# Shaping a minibinder against a DUF3368 domain

A lone tyrosine sits in a loop of this site on a bacterial DUF3368 domain-containing protein, among helices bearing arginines, leucines and alanines. The structures and binding effects described here may be plausible, but all were computed and none measured.

Target sequence: MPDAWIINASPLILFARINRLDLFGQLAPNIHIPATVLEEVSSGAAKDSSAHRAIAWAKAYQCPNIPVPPSVERWDLGPGETQVIARCLAGNFWAVLDDRMARRCISAHNLNMIGSLGVILRAKDRGLIDTAKPWVYKLREAGMYVSEELIQQALAALGEGP

Starting 81-residue binder: SRFERAVERLASQHPPKEAAELRRQLRAARDEIKRDGSLPSVPSSDGGQTIAAIRINGKPLAIVEFEPDPDDDDLDLNVLI

A model of the two together, with the target as the first chain:
Amino acid sequence: MPDAWIINASPLILFARINRLDLFGQLAPNIHIPATVLEEVSSGAAKDSSAHRAIAWAKAYQCPNIPVPPSVERWDLGPGETQVIARCLAGNFWAVLDDRMARRCISAHNLNMIGSLGVILRAKDRGLIDTAKPWVYKLREAGMYVSEELIQQALAALGEGP
Amino acid sequence: SRFERAVERLASQHPPKEAAELRRQLRAARDEIKRDGSLPSVPSSDGGQTIAAIRINGKPLAIVEFEPDPDDDDLDLNVLI
């Protein structure tokens, strides 16, 4: 069990869009959201009412930015992703993020992570939602980039086949 | 390799009997995928990912994602559950 989840902007926005930010608090023992991540969500708020909900929810979990190790800095990731990963190096924390290059950086540093799809699958596995299928499709509609084939594999793994 | 580190990271979260079975099934799935070339080439941000359930007594113990490792001839592993 990790001590906390460190949440990036993309999962915050996606789960605000589907009105399920509550799942983070139900799944994670503790939550931290770096100040830079909140700044990134805020920069899009004028064009996305869901960003306002994400900010309001996330303020209770805001934490200050920390120094970034050179091993992470050289990956040239977004500023929010960089802060998420830097914190995960400092403790027994899971990164909650979706970006492909950020996932590779996590893997290179032997860290744990969970993506937006994984959050829904865990919610089903923990009994927090009855079926994963409608929520996975709501996430894709909200902007999660995932193929139909991968969705079908994930649902089949949970026993939610056609 | 990244694969072996990820296997040990997942296995460390489980009691010894489950950990041993997780290692066995994960390595078997990796070997089958590599042998068959079954990672699909899909035009998506997925990059040809494959999801598998690791089961003990028919119940999923873990659900994982395999993807190509761009730095290695092996696979990368991401745990979903």

The binder's first helix lay against target S107, A108 and N110, while its three strands reached the helices carrying R103, L121 and A157. Each variant was compared with its parent, the best design up to that point.

## 1. S45I/R55D/I63W/P70D

S45I/R55D/I63W/P70D was predicted to bind far worse. In the parent, binder R55 hydrogen-bonded to the backbone of target A157, I63 lay against A157 and L158, and P70 against R104. The variant had no reliable pose, but aspartate cannot donate arginine's hydrogen bond, and tryptophan may have been too bulky.

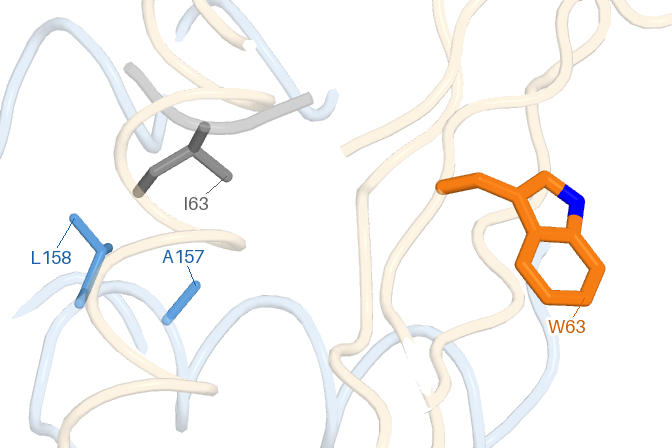
I63W laid onto the parent's pose near A157 and L158, with the old side chain gray, the new one orange and target residues blue. These views use one predicted model apiece and draw its polar contacts as dashes; the text counts only contacts that most of the models share.

## 2. S45I/A53M/P60D/D76N

With S45I/A53M/P60D/D76N, the modelled interface deteriorated sharply. Binder S45 and P60 had only grazed the target, whereas A53 rested on target A157 and D76 hydrogen-bonded to S107. Methionine might have crowded the close alanine pairing, though without a dependable pose this remained a guess.

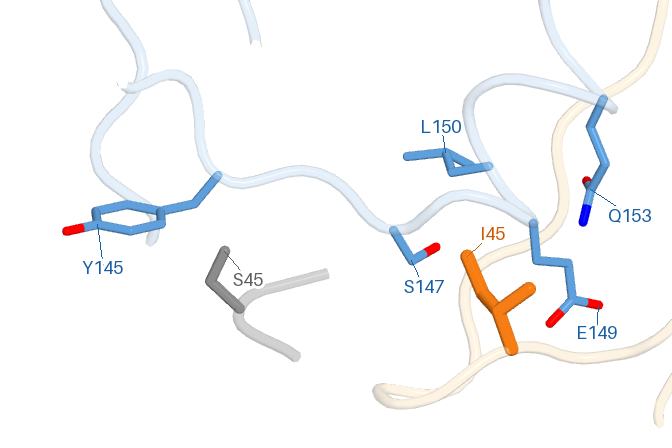
S45I laid onto the parent's pose near target Y145, S147 and E149.

## 3. D46E/I51L/R55W/D76E

Predicted binding was much weaker for D46E/I51L/R55W/D76E, which could not be placed with confidence. Binder I51, on strand 1, had nestled against target L150, Q153 and A154. Leucine branches differently and favors strands less, but the other mutations all altered hydrogen-bonding residues, so the cause was unresolved.

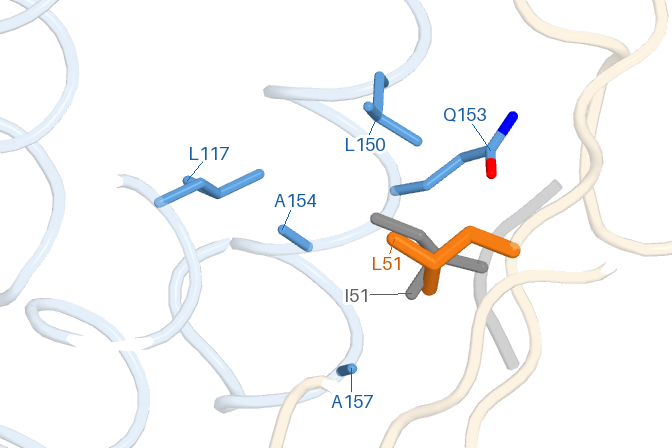
I51L beside target L150, Q153 and A154.

## 4. R2N/Q49V/L80Y/I81D

R2N/Q49V/L80Y/I81D had a strongly negative predicted effect and left the pose uncertain. The binder's last residues, L80 and I81, had both covered target L121, with I81 also reaching R122 and D125. An aspartate there would plausibly give up nonpolar contact and repel D125.

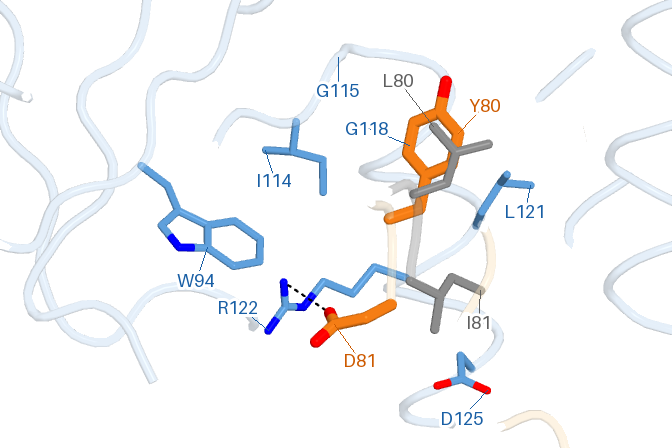
L80Y and I81D near target L121, R122 and D125.

## 5. R9I/T50D/R55L/L80V

The modelled interface was far poorer with R9I/T50D/R55L/L80V. Binder R9 had hydrogen-bonded to target N110 and N112, and R55 to the A157 backbone. Aliphatic side chains can do neither, which may explain why no convincing pose emerged.

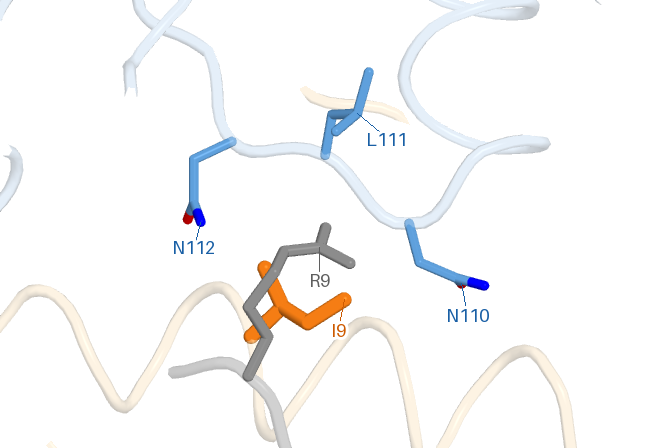
R9I beside target N110, L111 and N112.

## 6. D76S

D76S left predicted binding essentially unchanged, and the starting design remained the parent. The shorter serine only brushed target S107, where aspartate had made a hydrogen bond. That bond apparently contributed little, as is common when water can take its place.

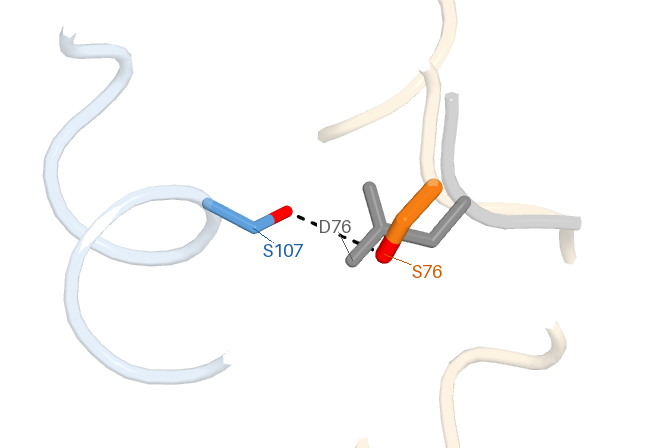
D76S opposite target S107.

## 7. R5E/V42M/I51A/A53R

R5E/V42M/I51A/A53R was predicted to bind much worse, with no trustworthy pose. On binder strand 1, I51A removed most of the side chain covering target L150 and A154, while A53R put a long, charged residue opposite A157. Either could have spoiled the nonpolar fit.

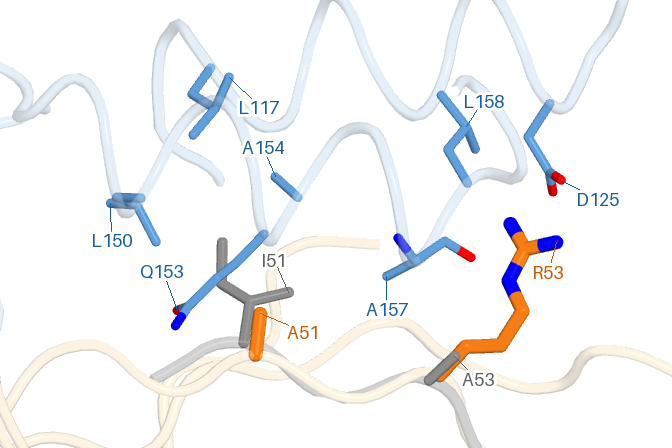
I51A and A53R facing target L150, A154 and A157.

## 8. Q13R

Predicted binding was stronger with Q13R, which became the parent. Binder Q13, on helix 1, had skimmed target W94 and N112, yet the arginine made no consistent contact, so local contacts did not explain the gain. Elsewhere, binder V42 and P43 engaged target Q153, E67 met R100, and D76 lost its bond to S107.

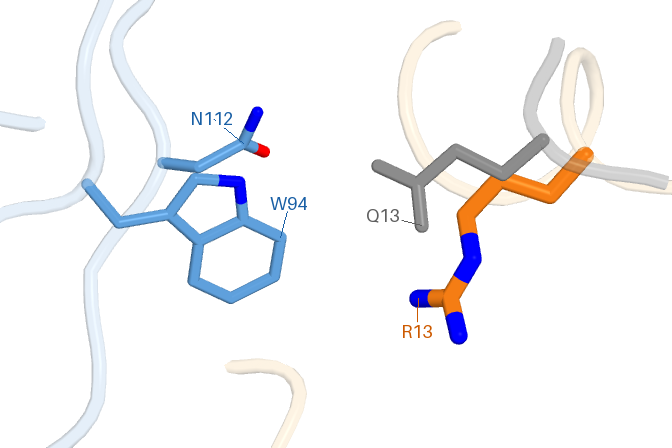
Q13R near target W94 and N112.

## 9. P43K/D46E/P68Y/N78F

The modelled interface improved with P43K/D46E/P68Y/N78F, and all four mutations were kept. On strand 3, N78 had touched target M113; phenylalanine also spanned R103 and S107, a sensible place for a ring between methionine and an arginine's aliphatic stem. D46E moved a negative charge away from target E149, and binder D69 paired with R100. These gains may have outweighed the backbone hydrogen bonds lost at binder positions 43 and 68.

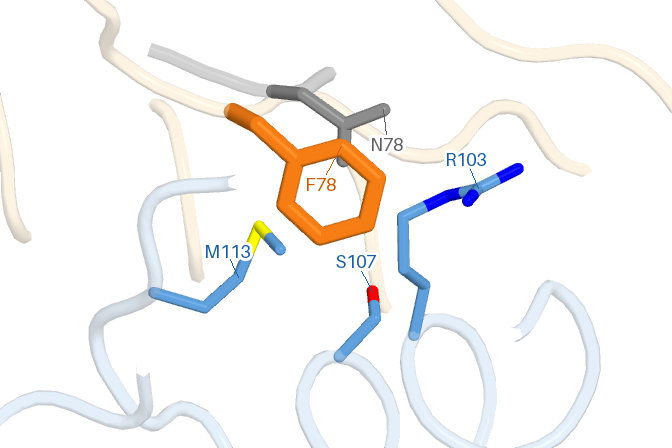
N78F among target R103, S107 and M113.

## 10. P60R/D76L

P60R/D76L was predicted to bind better and was carried forward. Binder P60 had made no lasting contact, but arginine reached from strand 2 to form a salt bridge with target D125. L76 traded the S107 hydrogen bond, present again in this parent, for packing against R104 and S107. That agreed with D76S in suggesting the bond was dispensable, though neither mutation could be credited alone.

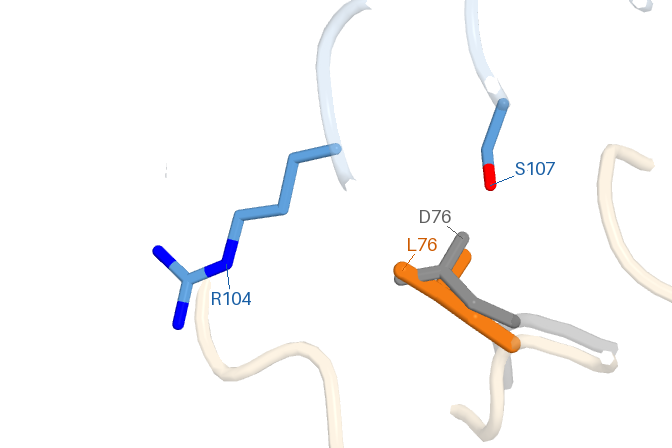
D76L against target R104 and S107.

## 11. S45N

The predicted effect of S45N was neutral, and it was not kept. Neither side chain at this binder loop position held a contact with the target. A salt bridge appeared between binder D71 and target R104, without evident benefit.

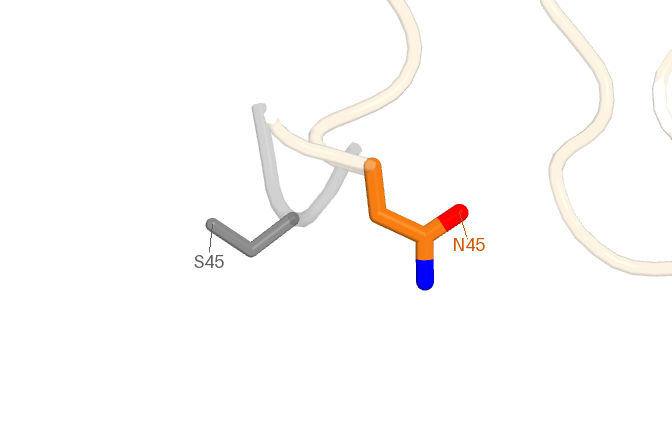
S45N, with the old binder laid onto the new pose and no target residue close enough to draw.

## 12. R5T/E65L/E67K/L80V

Predicted binding was far weaker with R5T/E65L/E67K/L80V. Binder E65 and E67, on strand 2, both lost salt bridges to target R103, and K67 placed a positive charge against R100. T5 still touched N110, and V80 kept its L121 contact and backbone bond to R122. Stripping acids from an arginine-rich surface therefore seemed the likeliest cause.

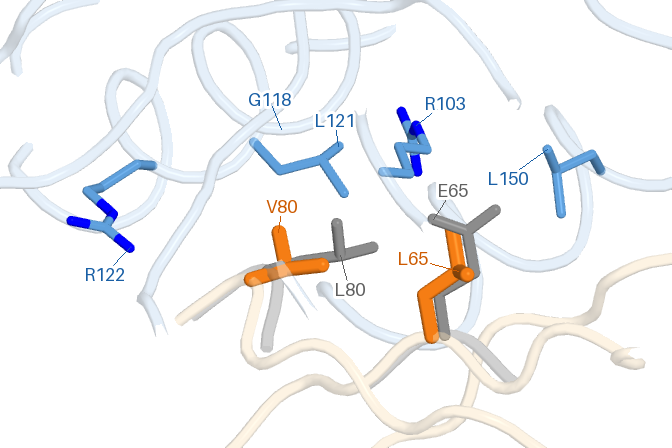
L80V and E65L with target R103, L121 and R122.

## 13. R5E/A6W/R55H/I63Q

R5E/A6W/R55H/I63Q made the modelled interface deteriorate badly. Binder E5 gained a hydrogen bond to target N110, and W6 engaged S107 and L111. However, the shorter H55 lost the A157 backbone, and Q63 gave up L158 while bonding to the backbone of A154. The new contacts apparently could not offset a weaker hold on this largely nonpolar helix.

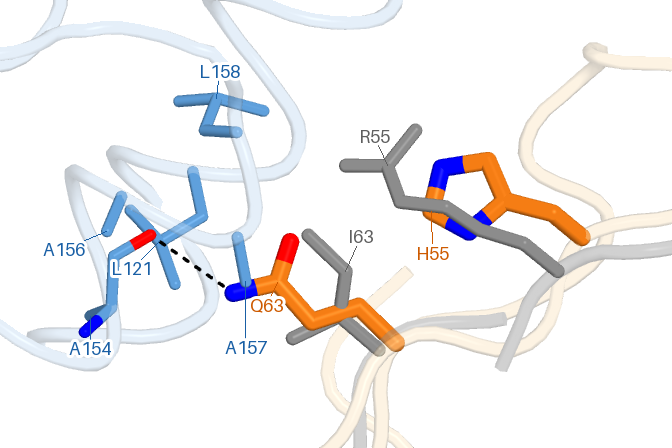
I63Q and R55H near target A154, A157 and L158.

## 14. R2I/E46R

R2I/E46R was predicted to bind about as well as the parent, which stayed in place. On helix 1, I2 lay against target S107 and A108 just as arginine had, suggesting that this contact needed no charge. Loop residue 46 went from grazing R100 to having no stable partner.

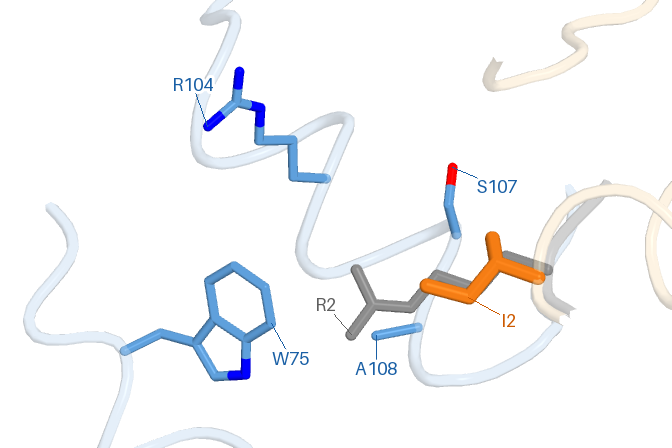
R2I beside target S107 and A108.

## 15. V42G/S45D/G47D/E65M

V42G/S45D/G47D/E65M had a positive predicted effect and became the parent. The mutated loop positions had scarcely met the target. Now binder D45 hydrogen-bonded to target S147, while D47 formed a salt bridge and backbone hydrogen bond with R100 and also hydrogen-bonded to Y145. Short carboxylates suit such hydroxyl and guanidinium donors, though the credit could not be divided. M65 gave up the R103 salt bridge, hinting that E67K had been the costlier change in variant 12.

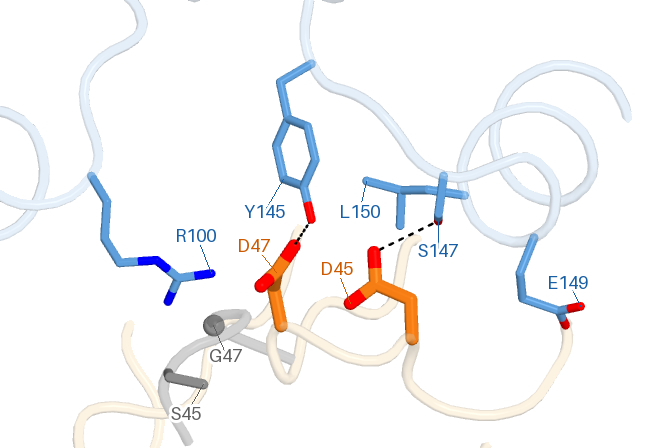
S45D and G47D near target R100, Y145 and S147, with the old binder laid onto the new pose.

## 16. D45L/D47L/I51Q/R60M

D45L/D47L/I51Q/R60M was predicted to bind far worse and had no credible pose. Nonpolar residues replaced the binder's partners for target S147, R100, Y145 and D125, while a polar glutamine faced L150 and A154. The chemistry was probably mismatched at all four positions.

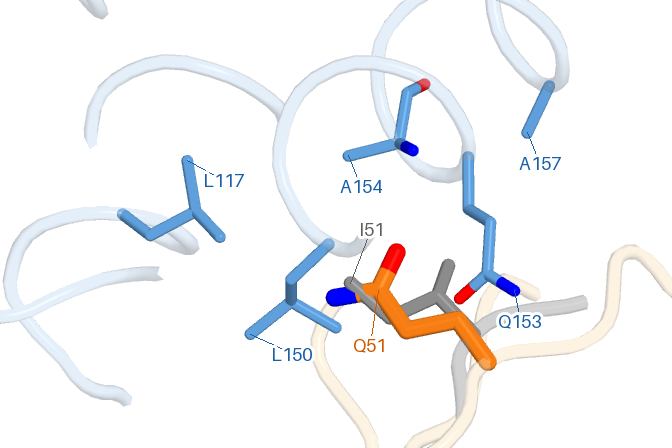
I51Q facing target L150, Q153 and A154.

## 17. I51Y/R60E/E67D/Y68T

With I51Y/R60E/E67D/Y68T, predicted binding was much weaker and the pose again unreliable. Binder R60 had paired with target D125, which glutamate would repel, and E67 had bridged R100 and R103, perhaps beyond aspartate's reach. Tyrosine may also have overfilled the space of I51.

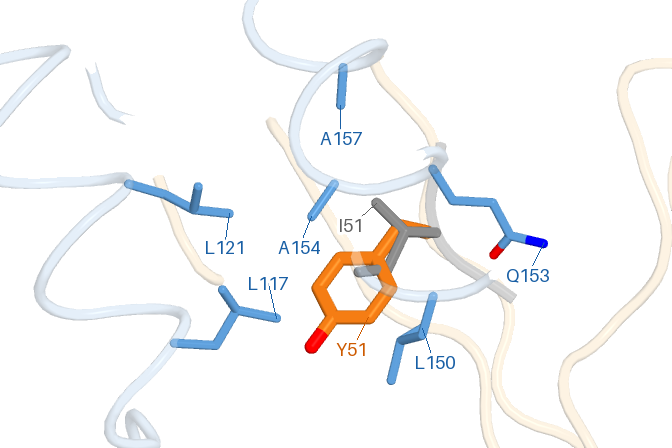
I51Y near target L150, A154 and A157.

## What the target wants

The best design was variant 15, predicted to bind far better than the start, with a confidently modelled interface. It carried Q13R, V42G, P43K, S45D, D46E, G47D, P60R, E65M, P68Y, D76L and N78F. In this complex, binder R13 did lie against target W94 and hydrogen-bond to N112.

Final sequence: SRFERAVERLASRHPPKEAAELRRQLRAARDEIKRDGSLPSGKSDEDGQTIAAIRINGKRLAIVMFEYDPDDDDLLLFVLI

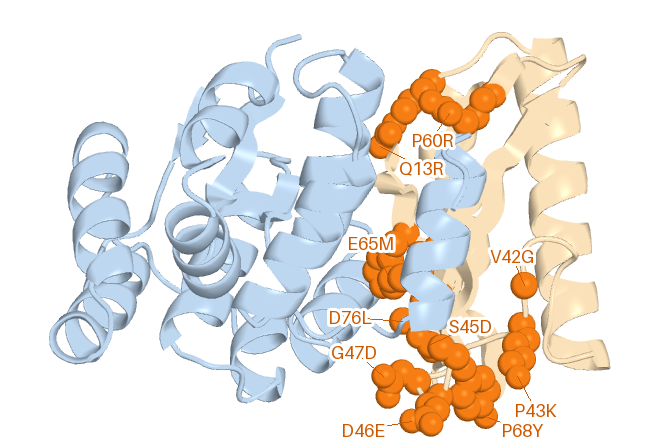
The final complex, with the target pale blue, the binder pale orange and side chains that differ from the start as orange spheres.

The predictions favored a compact nonpolar core: binder I51, A53 and I63 against the target helix from L150 to L158, and L80 and I81 over L121. Binder L76 and F78 extended that packing across target R103, R104, S107 and M113.

Around this core, they favored acids at binder positions 47, 67 and 69 for target R100, R103 and R104, with D45 and D47 meeting the hydroxyls of S147 and Y145. Arginines suited binder positions 9 and 13 near target N110 and N112, position 55 at the A157 backbone, and position 60 opposite D125. Binder positions 2 and 46 appeared tolerant.

The changes to avoid were like charges facing the target's arginines or D125, bulky or polar residues in the core, and nonpolar replacements for the hydrogen-bonding partners at binder positions 9, 47, 55 and 60. Every variant altering I51 or R55 was predicted to bind far worse, but each carried other mutations, so these warnings remain inferences.